# Mutating a nanobody against a Veillonella phage protein

The target was a phage protein from Veillonella: MKKIECNYFGQGQYIYFNISRLAQLEQAIGVKAMELITTVPGLTELLHAFSIGLAHEQRQTPNWYANRIDELLEEGVTFDELSTVVLKALIGSGLLGKKAYAMAFPDEAVESDNEEVKN

The starting nanobody, numbered sequentially along its chain, was: QVQLVESGGGLVQTGGSLRLSCAASGRTERVFVMGWFRQAPGKEREFVSSIYWEFGLPFYANSVKGRFTISRDNAKNTVYLQMNSLKAEDTAVYYCAAMAYLFGSIYKPDGYDYWGQGTQVTVSS

Backbone model:
Amino acid sequence: MKKIECNYFGQGQYIYFNISRLAQLEQAIGVKAMELITTVPGLTELLHAFSIGLAHEQRQTPNWYANRIDELLEEGVTFDELSTVVLKALIGSGLLGKKAYAMAFPDEAVESDNEEVKN
Amino acid sequence: QVQLVESGGGLVQTGGSLRLSCAASGRTERVFVMGWFRQAPGKEREFVSSIYWEFGLPFYANSVKGRFTISRDNAKNTVYLQMNSLKAEDTAVYYCAAMAYLFGSIYKPDGYDYWGQGTQVTVSS
Repeated sequence: MKKIECNYFGQGQYIYFNISRLAQLEQAIGVKAMELITTVPGLTELLHAFSIGLAHEQRQTPNWYANRIDELLEEGVTFDELSTVVLKALIGSGLLGKKAYAMAFPDEAVESDNEEVKN
Repeated sequence: QVQLVESGGGLVQTGGSLRLSCAASGRTERVFVMGWFRQAPGKEREFVSSIYWEFGLPFYANSVKGRFTISRDNAKNTVYLQMNSLKAEDTAVYYCAAMAYLFGSIYKPDGYDYWGQGTQVTVSS
């Protein structure tokens, strides 16, 4: 899975989803993770995604994230910027397979040519 | 506030290829998804393909997978639909669409805020 840089809720943070977090997210929002990729997440889905995907950075509720997003919107951060981070993290989980992953993260193709191959 | 202009339609024989273009202009900074729908006479407008602008991540209707390829040119605010192995069933008016403010399923027209005028694709046997 790919860790996506997310500075909106603290400097140097990363958001990611492994299978366990994807399952938690699906339970919390009542839809499949695949639908979030093909249906732009609404506010409820976004708040749960941040709460779960950033749980290693801080253990905070969706409401805590709602309050932080209020501040971000006043500062000119847009809904689509926040959604992009979550969508990148969902795609970075490998849920859509290798081709979709490579399209979303083209810079990583170079790392597989190097001496340090991780499989 | 977003204008969409399609081009590249025309007449082609079965098995042939066409490339459609859709240039976006105006207030395009909020465009999140761009894509293609088509409408044959007497039928409802149906999803063909779309692409998330920021990621370049494409999606396709089952009927066009493996034959059509959507791509984008960020510098020109343009999406392309390469249509190969065309069939008579592909005959339709093809519409470019953009999702910027409404949002919803990428597969449904209801979420797309802006639409082009359409370009005719005719596939003859």

All structures and outcomes here were computed, and none was confirmed by experiment.

## Trial 1: P58->F + I106->Y

These mutations altered the binder's CDR2 and CDR3 loops, whose original contacts were unknown because the starting design could not be placed reliably on the target. Introduced together, they produced a loss in predicted binding. The variant's placement was also uncertain, leaving the loss unexplained.

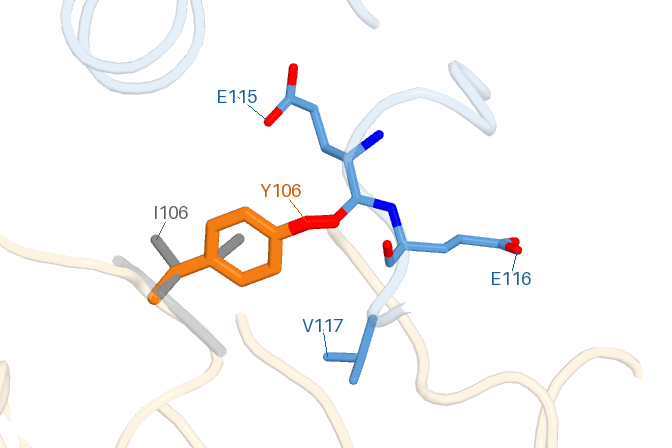
I106->Y near target E115, E116 and V117, with the old binder overlaid on the new pose (old side chain gray, new one orange, target residues blue). Only one of the repeated predictions is pictured each time, with dashes for its possible hydrogen bonds; a bond that most other predictions lack is treated as absent in the text.

## Trial 2: S105->L

The starting binder was changed by S105->L, swapping a small polar CDR3 residue for a hydrophobic one. What followed was impaired predicted binding, with no dependable structure to show why.

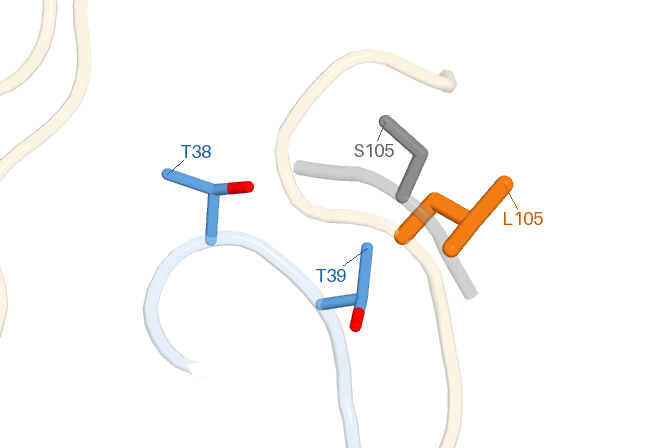
S105->L beside target T38 and T39.

## Trial 3: L57->H + F103->T

This pair made one position each in CDR2 and CDR3 more polar. Placed in the starting design, it shifted predicted binding unfavorably. The contacts remained uncertain, and neither mutation could be blamed individually.

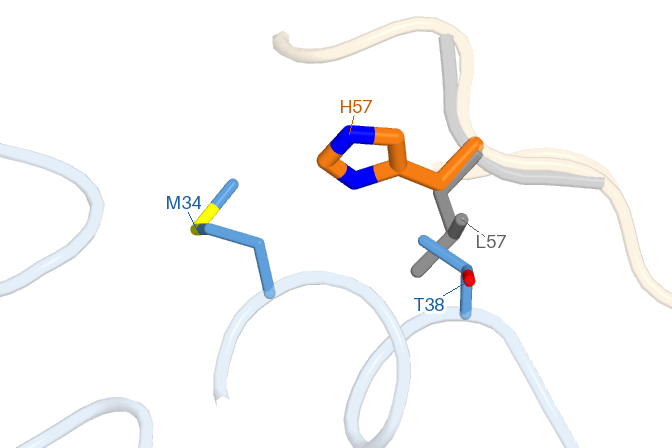
L57->H near target M34 and T38, with the old binder overlaid on the new pose.

## Trial 4: F103->V

F103->V traded an aromatic ring in CDR3 for a small branched side chain. The resulting sequence was predicted to bind about as tightly as the starting design, which remained the current lead. The ring seemed dispensable in this background.

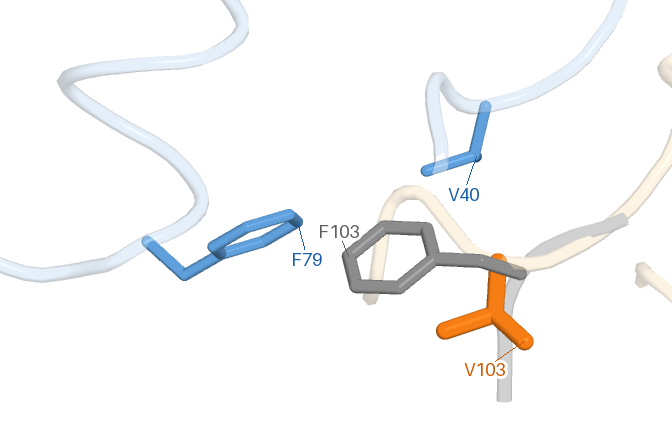
F103->V with target V40 and F79.

## Trial 5: Y107->L

Y107->L replaced a CDR3 tyrosine whose contacts were unknown. Introduced into the current lead, it produced a large gain in predicted binding and was carried forward. The binder now had a well-defined pose, with L107 resting against target T38. Leucine may fit against threonine's methyl group more easily than a bulky phenol ring does.

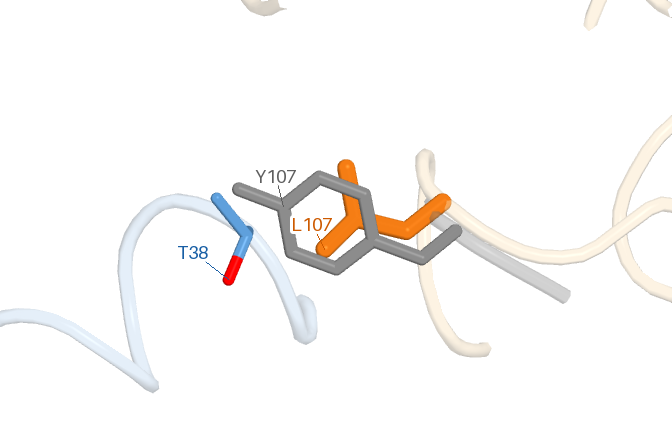
Y107->L beside target T38.

## Trial 6: Y101->I + F103->H

In CDR3, Y101 only grazed target D80, and F103 only grazed target V40. The binder was changed to isoleucine and histidine there, with essentially no net effect on predicted binding, and the pair was not kept. Both new side chains stayed peripheral, which probably explains the tolerance, although binder L102 lost its backbone hydrogen bond to target D80.

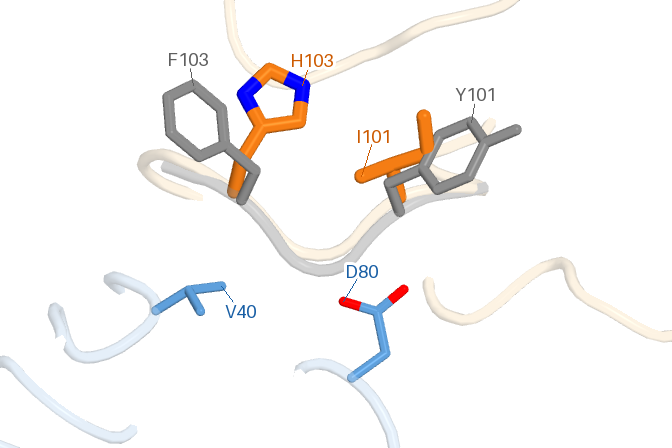
Y101->I + F103->H with target V40 and D80.

## Trial 7: F55->L + G104->L

F55 in CDR2 lay against target L87, K88 and I91, while G104 in CDR3 shared a backbone-to-backbone hydrogen bond with target V40. Leucines at both positions shifted predicted binding sharply downward, and the pose became unreliable. The smaller residue at 55 may have covered the target helix poorly, or a side chain at 104 may have crowded the paired backbones.

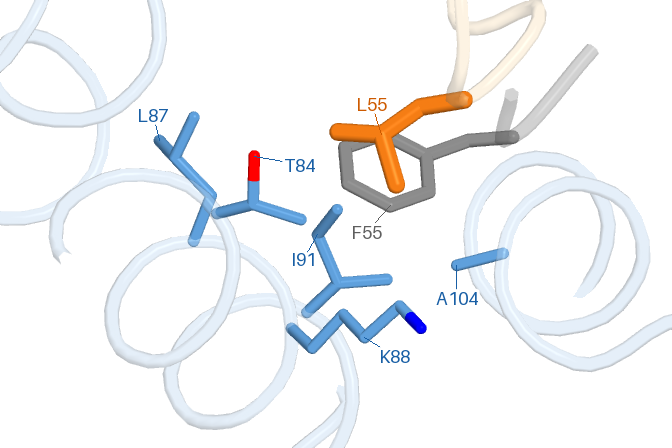
F55->L with target T84, L87, K88, I91 and A104.

## Trial 8: L102->Y + F103->N

Binder L102 contacted target V40 and hydrogen-bonded through its backbone to target D80, while neighboring F103 just brushed V40. The sequence containing both mutations was predicted to bind far more loosely and had no trustworthy placement. Since position 103 had tolerated other changes, an oversized tyrosine at 102 is the likelier cause, though it was not tested alone.

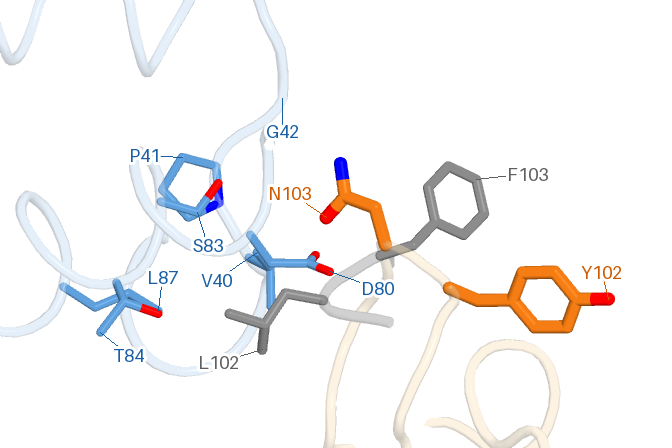
L102->Y + F103->N overlaid on the earlier pose, with target residues including V40, D80 and L87.

## Trial 9: I106->L

I106 in CDR3 leaned on target T38 and shared a backbone hydrogen bond with it. Introduced into the current lead, I106->L produced a loss in predicted binding.

Leucine kept those interactions and reached target T39, while binder F32 and F103 settled against target V40. However, binder L102 lost both its packing against V40 and its hydrogen bond to target D80. Moving the side chain's branch point may have rearranged the loop, costing more than the new contacts repaid.

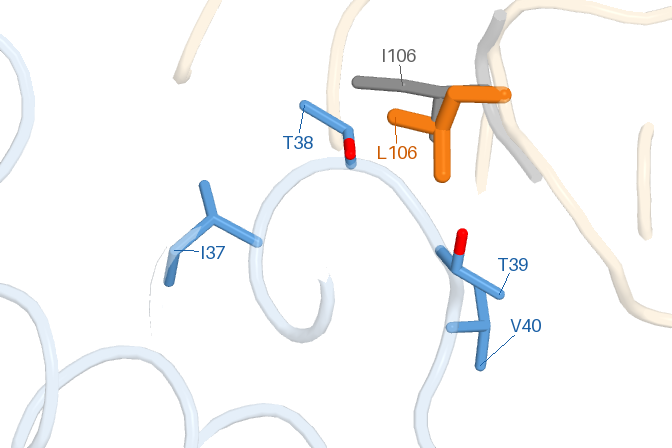
I106->L with target I37, T38, T39 and V40.

## Trial 10: I106->P

The binder was changed by I106->P, at the same residue that paired with target T38. What followed was a severe impairment of predicted binding and an uncertain pose. Proline lacks an amide hydrogen and restricts backbone geometry, so it probably disrupted that pairing.

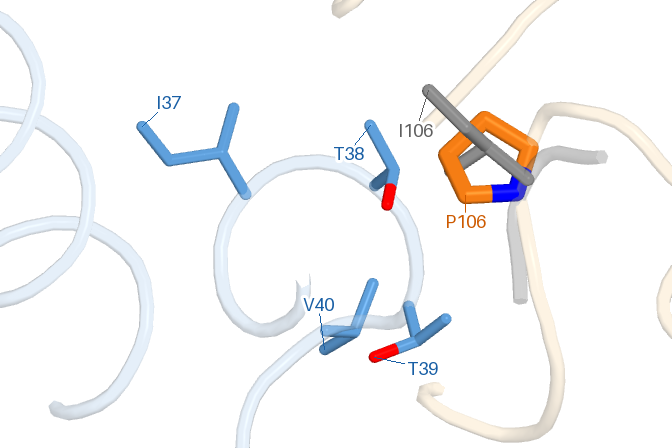
I106->P with target I37, T38, T39 and V40.

## Trial 11: L57->R + L107->I

Binder L57 sat among target I91, L96 and A100, and binder L107 touched target T38. Placed in the current lead, the two mutations shifted predicted binding strongly for the worse, leaving no reliable pose. A charged arginine would suit that hydrophobic patch poorly, though isoleucine's different branching at 107 could also have contributed.

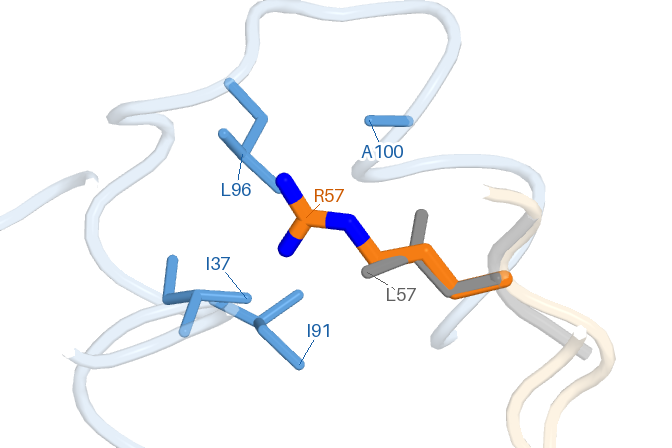
L57->R overlaid on the earlier pose, with target I37, I91, L96 and A100.

## Trial 12: S105->N + L107->Y

Binder S105 hydrogen-bonded to the backbone of target T38 and contacted target T39, while binder L107 rested on T38. The sequence containing this pair was predicted to bind much more loosely, and its position on the target was unresolved. Restoring tyrosine reversed the mutation from trial 5, which could explain the loss without any effect from asparagine.

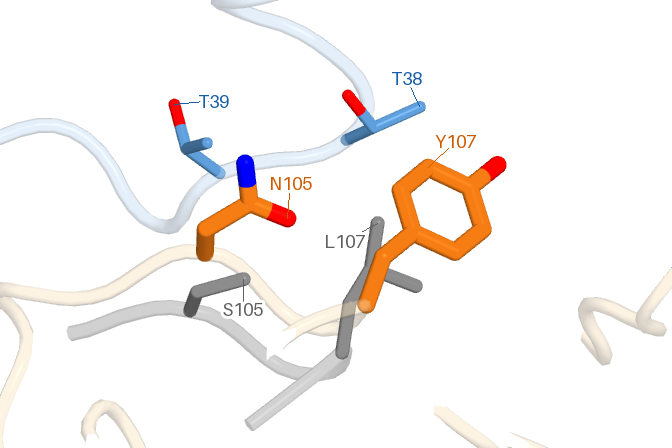
S105->N + L107->Y beside target T38 and T39.

## Trial 13: L57->F

L57->F enlarged the CDR2 residue facing target I91, L96 and A100. In the current lead, it produced a loss in predicted binding. Phenylalanine kept those contacts and added target A104, but the pose shifted, and binder L102 again lost its hold on target V40 and D80. The extra bulk seemingly came at CDR3's expense.

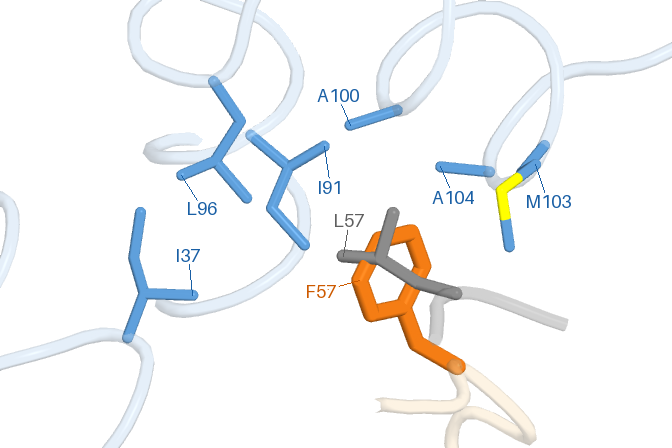
L57->F with target I37, I91, L96, A100, M103 and A104.

## Trial 14: G56->I + F59->I

In CDR2, G56 made glancing contact with target M103, and F59 lay against target T38 and L96. Both were changed to isoleucine. Predicted binding was greatly impaired, and the binder could no longer be placed with confidence. The loop may have needed glycine's flexibility, phenylalanine's reach, or both.

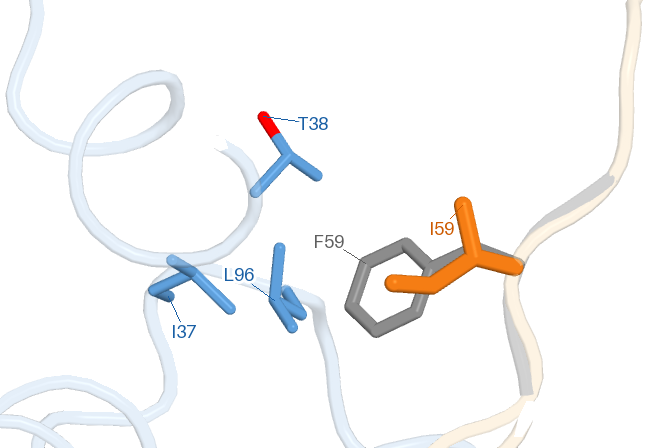
F59->I overlaid on the earlier pose, with target I37, T38 and L96.

## Trial 15: F55->W

F55->W enlarged the binder's ring over target L87, K88 and I91. Placed in the current lead, it shifted predicted binding strongly for the better and was carried forward. Tryptophan retained those contacts and extended to target T84 and A104. Its broad indole probably covered more of this largely nonpolar helical surface.

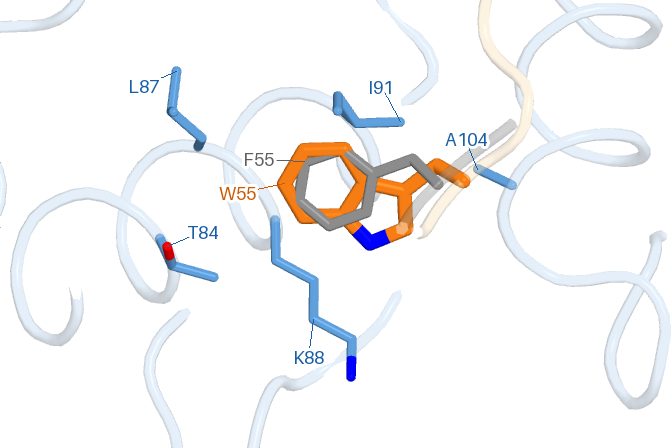
F55->W with target T84, L87, K88, I91 and A104.

## Trial 16: Y52->H + F59->L

Y52 in CDR2 hydrogen-bonded to the backbone of target I37 and nestled against I37 and L87, while binder F59 now touched target I37 and T38. The sequence containing both mutations was predicted to bind far more loosely, without a dependable pose. Histidine may have been too short to replace tyrosine's hydrogen bond, and leucine may have covered less surface, but their effects could not be separated.

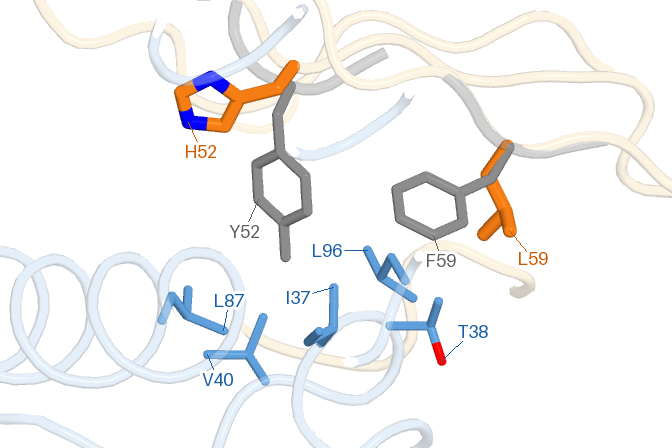
Y52->H + F59->L overlaid on the earlier pose, with target I37, T38, V40, L87 and L96.

## Trial 17: F32->H + Y101->H

F32 in CDR1 pressed against target D80, which Y101 in CDR3 only skimmed. The binder was changed to histidine at both positions. Predicted binding was enhanced, and the pair was kept. H32 preserved the contact and added a hydrogen bond to D80, while H101 stayed marginal. A polar ring plausibly suits a carboxylate better than phenylalanine does, though neither mutation was tested alone.

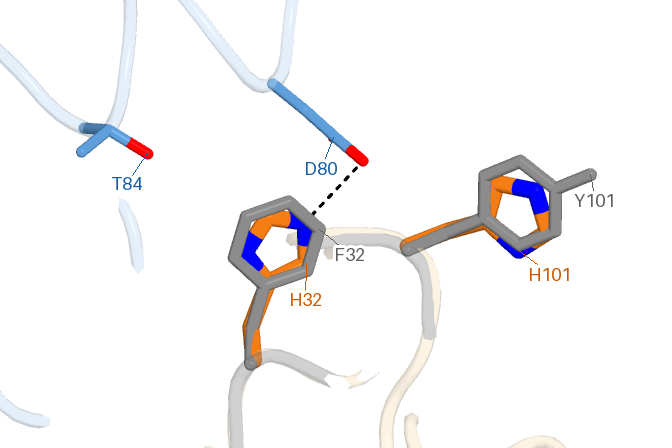
F32->H + Y101->H with target D80 and T84.

## The final design: F32->H + F55->W + Y101->H + Y107->L

The best design overall had a confidently modelled interface and was predicted to bind far better than the start.

Its sequence was: QVQLVESGGGLVQTGGSLRLSCAASGRTERVHVMGWFRQAPGKEREFVSSIYWEWGLPFYANSVKGRFTISRDNAKNTVYLQMNSLKAEDTAVYYCAAMAHLFGSILKPDGYDYWGQGTQVTVSS

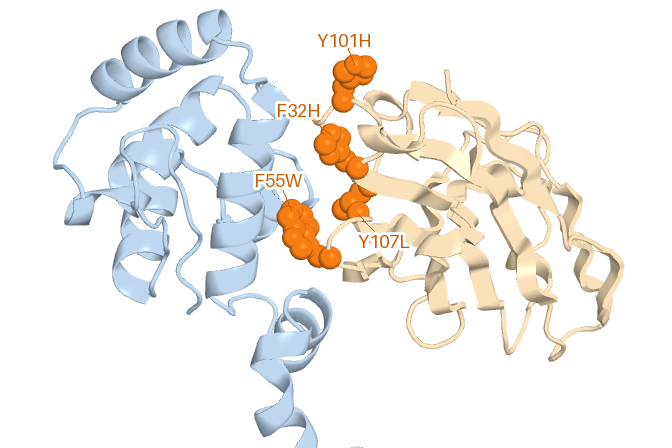
The final complex, with the target pale blue, the binder pale orange and the mutated side chains as orange spheres.

## What this target wants from a binder

In CDR2, the predictions favor well-fitted hydrophobic side chains against the target's helices. These were a broad tryptophan at 55 over target L87, K88 and I91, and leucine at 57 against target I91 and A100. Binder Y52 and F59 supplied aromatic rings around target I37, with the tyrosine also hydrogen-bonding to its backbone.

In CDR3, they favor preserving the backbone pairing of binder G104 and I106 with target V40 and T38, flanked by leucines at 102 and 107. Target D80 appears to welcome hydrogen-bond donors, here binder H32 and the L102 backbone. Binder positions 101 and 103 seemed more forgiving.

The predictions argue against phenylalanine at 57, leucine at 105, leucine or proline at 106, and tyrosine at 107. Paired mutations also cast doubt on polar residues at 57, smaller residues at 52, 55 and 59, and added bulk at 56, 102 and 104. New contacts did not improve predicted binding when they came with the loss of L102's hold on the target.